How does a small protein grip a site that offers both bare backbone and greasy side chains? The target is a LysR substrate binding domain-containing protein from Streptosporangiaceae. Its site combines strands that need hydrogen-bond partners, hydrophobic helix faces and a scattering of charges.

Target: MPYAIAILAELSARHPAITVEIRSMNFVEQTYVLHRREVDAAFLRPPLPPGVRSLHLATGPRVACLPADDPLVARAPLTLAQLSDHVVVDVPIPELREWWDYWTVNPRPDGRPVRYGPMAGDMDALLSAVARGQAIAFLPAEARYDYTRRGVSYVDVTDLPLSTSALAWLTDHDHPPVTALIQAARAVLQRN

Starting binder: MEEISPDQRLTLNAVEVNGVPTILLRLYRRDSDEPRRTYFLTDLRVLERFFSFGFAIRLRWPRR

Structure prediction before any mutation:
Amino acid sequence: MPYAIAILAELSARHPAITVEIRSMNFVEQTYVLHRREVDAAFLRPPLPPGVRSLHLATGPRVACLPADDPLVARAPLTLAQLSDHVVVDVPIPELREWWDYWTVNPRPDGRPVRYGPMAGDMDALLSAVARGQAIAFLPAEARYDYTRRGVSYVDVTDLPLSTSALAWLTDHDHPPVTALIQAARAVLQRN
Amino acid sequence: MEEISPDQRLTLNAVEVNGVPTILLRLYRRDSDEPRRTYFLTDLRVLERFFSFGFAIRLRWPRR
């Protein structure tokens, strides 16, 4: 997640008395953790859930995640057209439909629907399905370095749209440490 | 450093160890107040690989 660690370091430098609790988050949890007030803020990838404010962090490329034995791995970089018949990992709940259709580019530029297959609620389940040759996925380019898995190869796709990352919090969240976090984030972004 | 699993909690605090600015990282099991592991870090970049796709944070001030 671009700038996230730098933002937490800036917050800690400005406010050493604040304890930062980090919680990992599966795909399903991102739909509700802010609204249930289980957390104060989240580093997310748009499209964002409704009712949040956000600060844009970065724009960057996406990559395809293929079985390592797929013949197309050797032909990278690819186009979306070369992937049109591949089965793509799906998400387990309808609340994620807009978010996941964004990441998979559904519908494709030619108007054809994505062929969804096995469901995954987290990154581990997603990578397992790909490693077993059951489906492909589309992820932020950082996944190439952050989510390594035996049997998985990451390949560039020339016509994948860029994606963004954001810091998000509830619109009406009145919590002074959240204000401190946002100020730390703006300071980091101003320097870059 | 151990693998960090999705069902663990992490806390970060700024501390000073012998005059050196340091980050105190604690790993907890979900629903436990006793840390399972404690680390003293002078560089947070080691955490970058655990937070690529998204994560959430809670922020706590000490009692007034």

All structures and binding outcomes here are computed, not measured, and may be mistaken. Edits are always to the binder, and each mutant is compared with the parent sequence, the best design so far.

## Mutant 1

Loop residue Pro6 hydrogen-bonds through its backbone to target Ser24. On the strands, Thr11 touches target Thr19 and Glu21, and Ile57 meets Ile22, Ala41 and Leu181. Do Pro6 to His, Thr11 to His and Ile57 to Asn damage binding?

Result: They do; predicted binding suffers. His6 hydrogen-bonds to target Glu29, and His11 to Glu21. Asn57 keeps its backbone pairing but puts a polar amide among hydrophobic residues, a plausible cost.

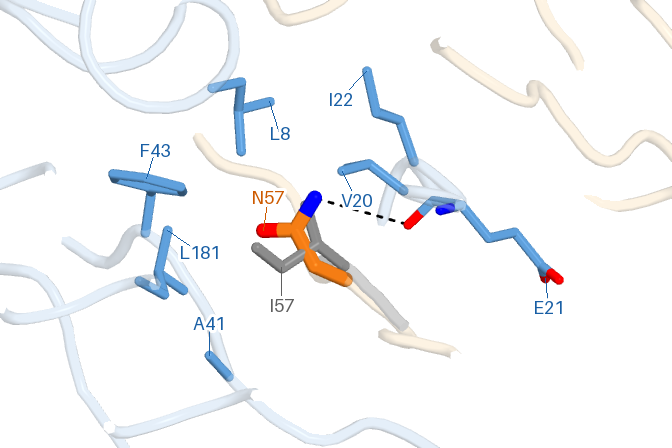
Ile57 to Asn near target Leu8, Ile22 and Leu181, with the old side chain gray, the new orange and target residues blue. The close-ups each come from a single predicted structure, whose polar contacts are dashed; some don't hold up in repeat predictions, and the text doesn't count them.

## Mutant 2

Along one binder strand, Phe55 contacts target Leu8, Ile22 and Phe43, Ile57 contacts Leu181, and Leu59 contacts Ile18 and Pro177. Would Phe55 to Trp, Ile57 to Tyr and Leu59 to Ser strengthen, weaken or preserve binding?

Result: Weaken, by this estimate. The mutant cannot be placed reliably on the target, so crowding by larger rings and loss of leucine's packing are only guesses.

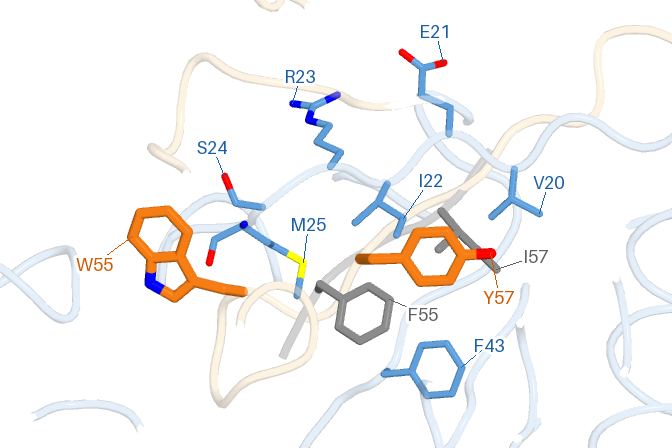
Ile57 to Tyr and Phe55 to Trp, laid onto the earlier pose near target Ile22 and Phe43.

## Mutant 3

Strand residue Arg58 pairs with target Glu21 and touches Glu38 and Val39, while loop residue Trp61 rests on Ile18 and Pro177. What follows from Arg58 to Lys and Trp61 to His?

Result: Nothing, as predicted binding is about the same. Lys58 keeps the backbone pairing and His61 still reaches target Ile18, which may suffice.

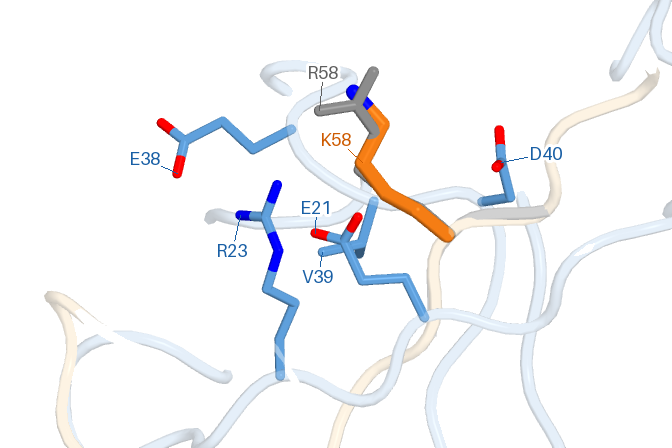
Arg58 to Lys beside target Glu21, Arg23 and Glu38.

## Mutant 4

Pro6 offers its backbone to target Ser24. Does Pro6 to Gln alone harm binding?

Result: It doesn't; predicted binding improves, and Gln6 enters the parent sequence. It only grazes target Ser24, Asn26 and Asp122, so contacts leave the gain unexplained.

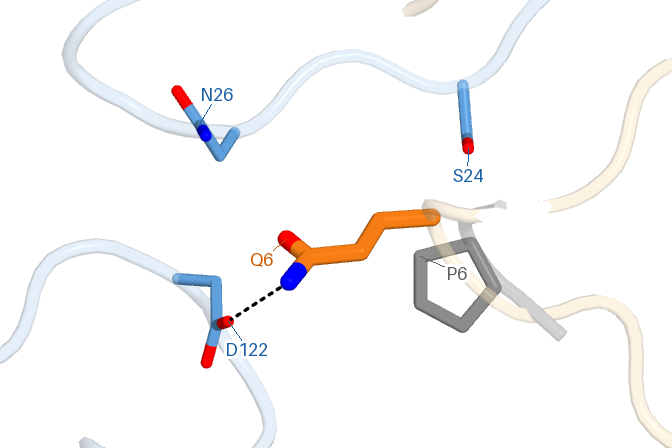
Pro6 to Gln near target Ser24, Asn26 and Asp122.

## Mutant 5

Loop residue Phe51 lies against target Ile22 and shares a backbone hydrogen bond with Met1. What is your estimate for Phe51 to Gln: stronger, weaker or unchanged?

Result: Weaker, by this estimate. Gln51 loses both interactions and merely brushes the target. An amide is probably a poor substitute for a hydrophobic ring here.

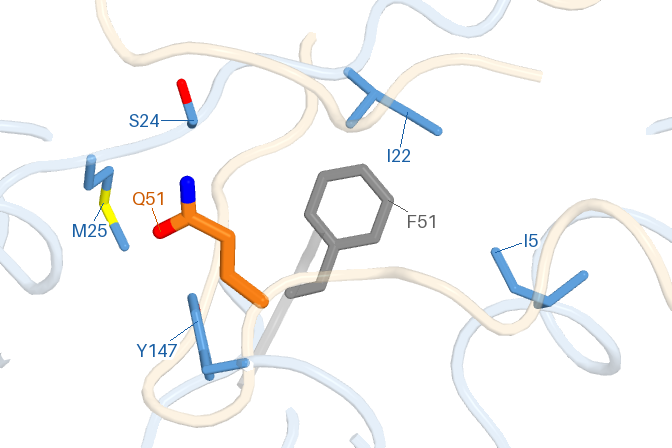
Phe51 to Gln near target Ile5 and Ile22.

## Mutant 6

Helix residue Arg49 touches target Asp146, strand residue Ala56 touches Val39, and Ile57 meets Ile22, Ala41 and Leu181. What verdict describes the effect of Arg49 to Glu, Ala56 to Thr and Ile57 to Val?

Result: Negligible, the prediction says. Thr56 adds target Met25 and Val33, Val57 meets Phe43 and Leu181, and Glu49 hardly reaches Asp146. Gains and losses may cancel.

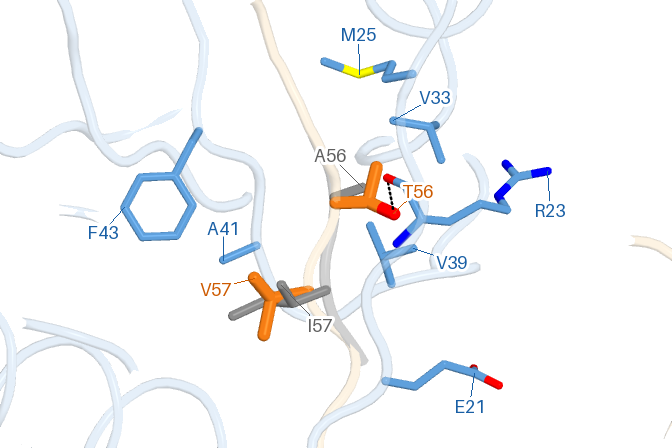
Ile57 to Val and Ala56 to Thr near target Met25, Val33 and Phe43.

## Mutant 7

Strand residue Leu12 pairs with target Val20 and touches Ile22, and Ala56 sits against Val39. Do Leu12 to Trp and Ala56 to Thr impair binding?

Result: They don't; computed binding improves, and both are kept. Trp12 spreads across target Ile5, Leu8, Ala9, Val20 and Ile22 and hydrogen-bonds to Ser12. Thr56 again adds Met25 and Val33. Fuller hydrophobic coverage probably helps, though neither edit is tested alone.

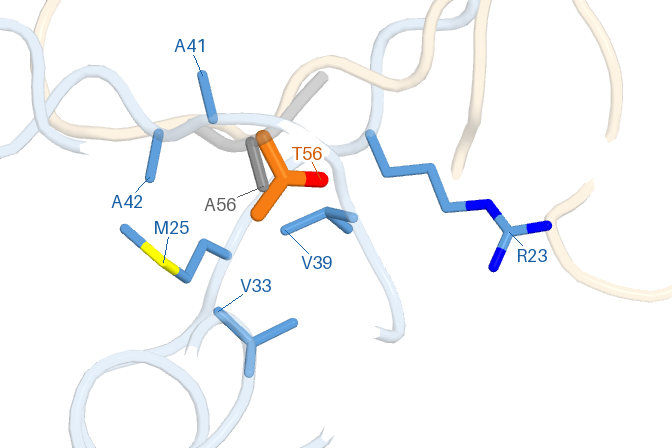
Ala56 to Thr among target Met25, Val33 and Val39.

## Mutant 8

On a binder strand, Ile23 skims target Ser12. Phe51 contacts target Ile5 and Ile22, and Trp61 covers His15, Ile18 and Pro177. Would Ile23 to Ala, Phe51 to Ile and Trp61 to Gly strengthen, weaken or preserve binding?

Result: Weaken, according to the prediction. Ala23 makes no lasting contact, Ile51 retains only target Ile5, and Gly61 scarcely reaches Ala17. The smaller side chains likely leave hydrophobic surface uncovered.

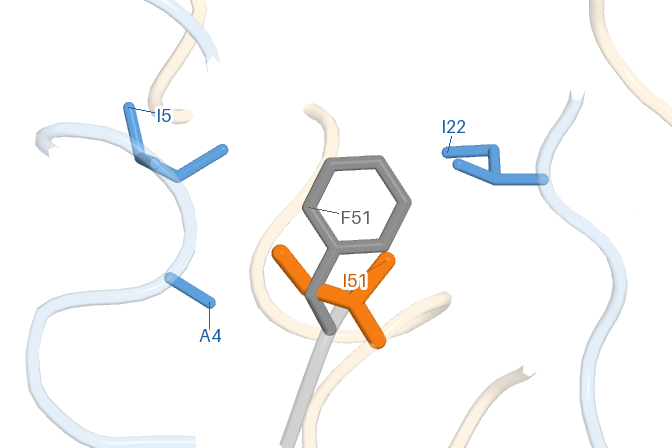
Phe51 to Ile near target Ala4, Ile5 and Ile22.

## Mutant 9

Ile57 now nestles among target Leu8, Val20, Ala41 and Phe43. What is the consequence of Ile57 to Leu?

Result: None, as modelled. Leu57 meets target Leu8, Phe43 and Leu181 and keeps the backbone bonds to Asp40 and Ala41. The pocket seems to accept either aliphatic shape.

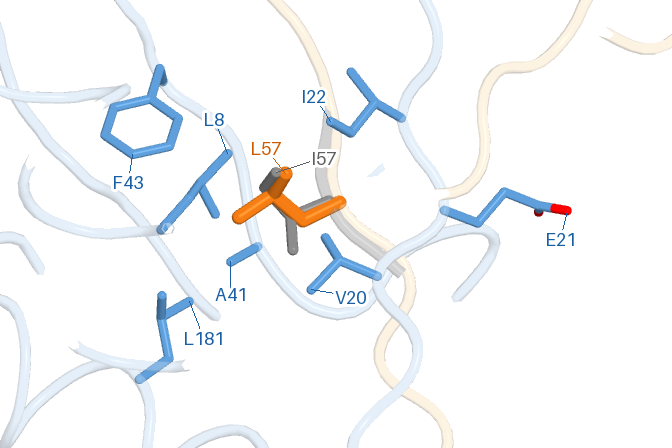
Ile57 to Leu among target Leu8, Phe43 and Leu181.

## Mutant 10

In the binder's loops, Glu3 has no stable partner, Phe53 contacts target Phe27, Arg45, Trp99, Met123 and Tyr147, and Trp61 covers His15, Ile18 and Pro177. Do Glu3 to Lys, Phe53 to Asp and Trp61 to Tyr damage binding?

Result: They don't; predicted binding improves, and all three carry forward. Lys3 hydrogen-bonds to the backbone of target Asp146, Asp53 hydrogen-bonds to Tyr147, and Tyr61 holds Ile18 and Pro177. Better polar pairing may outweigh the lost phenylalanine, but the credit cannot be divided.

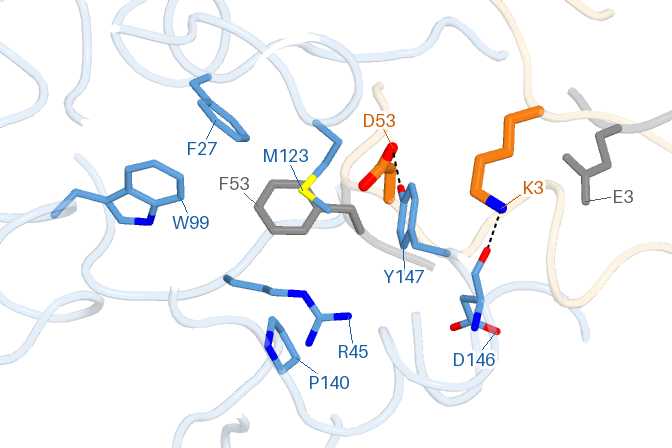
Phe53 to Asp and Glu3 to Lys near target Arg45, Asp146 and Tyr147.

## Mutant 11

Loop residue Arg30 sits near the like charge of target Arg23, and Phe55 contacts target Met1, Ala4, Ile22 and Phe43. Would you expect Arg30 to Ala and Phe55 to Met to strengthen, weaken or preserve binding?

Result: Preserve it, by this estimate. Ala30 removes the repulsion without evident benefit. Met55 keeps all those partners except Ala4, suggesting that a flexible hydrophobic chain can serve.

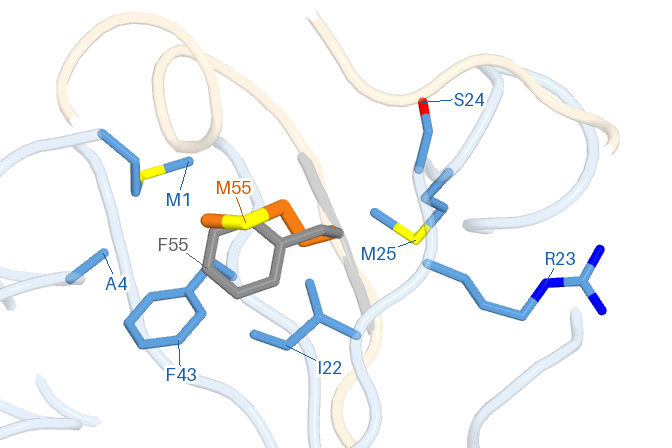
Phe55 to Met near target Met1, Ile22 and Phe43.

## Mutant 12

Loop residue Ser52 touches target Asp146 and bonds to Met1 through the backbone, while Arg58 pairs with Glu21. Which word sums up Ser52 to Pro with Arg58 to Lys?

Result: Improvement, in the prediction, and both join the parent sequence. Pro52 rests on target Ser24, Lys58 keeps its pairing, and binder Asp53 gains a salt bridge to target Arg45. Proline may shape the loop for that bridge, though it is not tested alone.

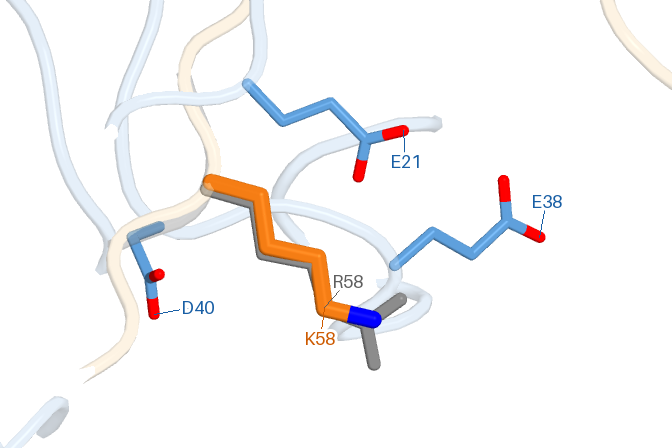
Arg58 to Lys near target Glu21, Glu38 and Asp40.

## Mutant 13

Asp53 bridges to target Arg45, and Ile57 touches target Val20 and Phe43. Do Asp53 to Met and Ile57 to Phe hurt binding?

Result: They do; computed binding suffers. Met53 reaches target Met123 and Pro140 but forfeits the salt bridge, while Phe57 extends to Leu167 and Leu181. Despite the wider contact, lost charge pairing or a crowded pocket could be responsible.

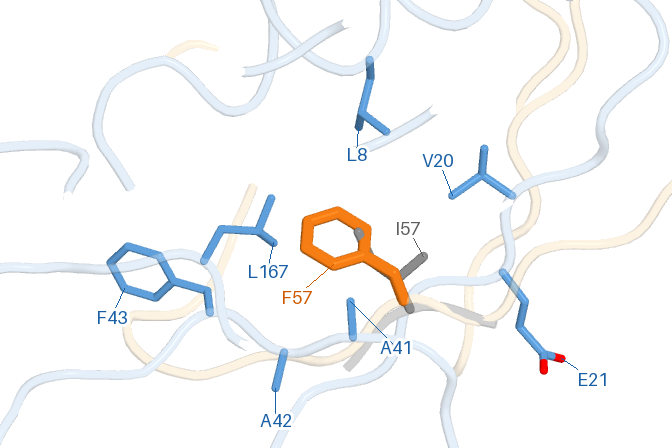
Ile57 to Phe among target Leu8, Val20 and Leu167.

## Mutant 14

Near the binder's end, loop residue Pro62 leans on target Ala17. Is your best estimate that Pro62 to Thr strengthens, weakens or preserves binding?

Result: Preserves it, by this estimate. Thr62 hydrogen-bonds to target Ala17 and Thr19, but such bonds may merely replace ones to water.

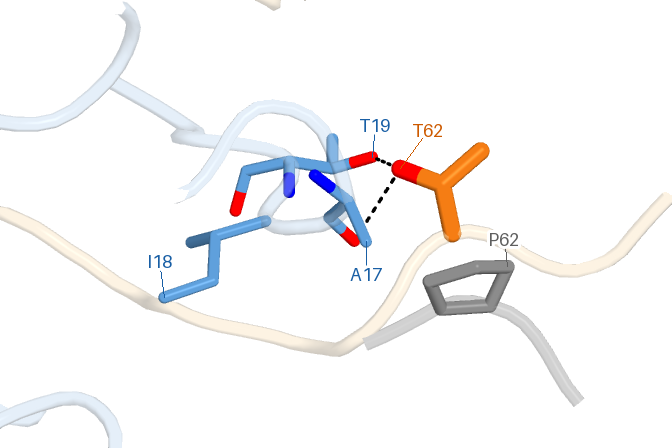
Pro62 to Thr beside target Ala17, Ile18 and Thr19.

## Mutant 15

Arg49 hydrogen-bonds to the backbone of target Tyr145, Phe51 contacts target Ile5, Leu8 and Ile22, and Tyr61 covers Ile18 and Pro177. What comes of Arg49 to Glu, Phe51 to Tyr and Tyr61 to Met?

Result: Decline, as predicted. Glu49 shifts to the backbone of target Ala4 and Ile5, Tyr51 trades Ile5 and Leu8 for Arg23 and Ser24, and Met61 keeps both partners. The ring's departure from the helix is one possible cause.

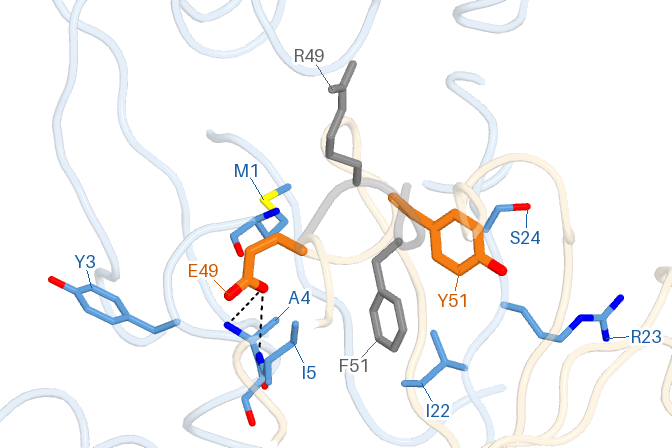
Phe51 to Tyr and Arg49 to Glu near target Ala4, Ile5 and Ile22.

## What the target wants

The best design is mutant 12, predicted to bind far better than the start, with a confidently modelled interface. It carries Lys3, Gln6, Trp12, Pro52, Asp53, Thr56, Lys58 and Tyr61.

Final binder: MEKISQDQRLTWNAVEVNGVPTILLRLYRRDSDEPRRTYFLTDLRVLERFFPDGFTIKLRYPRR

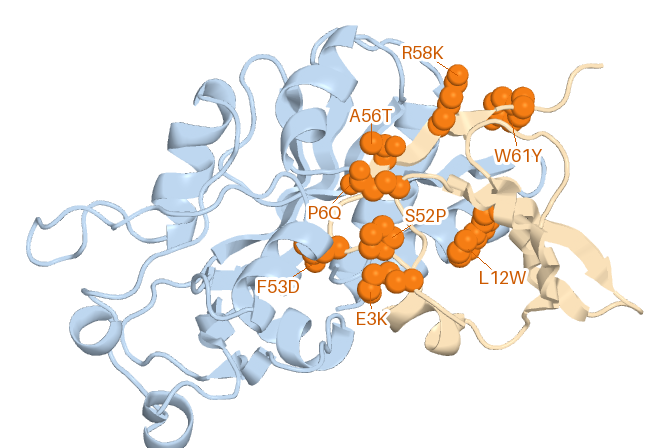
The final complex, with the target pale blue, the binder pale orange and side chains that differ from the start as orange spheres.

The predictions favor backbone pairing from binder positions 10, 12 and 54 to 60 with the target's strands and adjoining loop, backed by hydrophobic packing. That means Trp12 against the target's Leu8 helix, Phe at 51, Phe or Met at 55, Thr56 against target Val33, a medium aliphatic residue at 57, Leu59, and a bulky residue at 61. Around this core they favor Gln6, Lys3 near target Asp146, and Pro52 with Asp53 facing target Arg45, although most of these preferences come from combined edits.

The predictions argue against replacing Phe51 and, less directly, against polar or aromatic side chains at 57 and very small ones at 59 or 61. Extra contacts alone do not guarantee better predicted binding.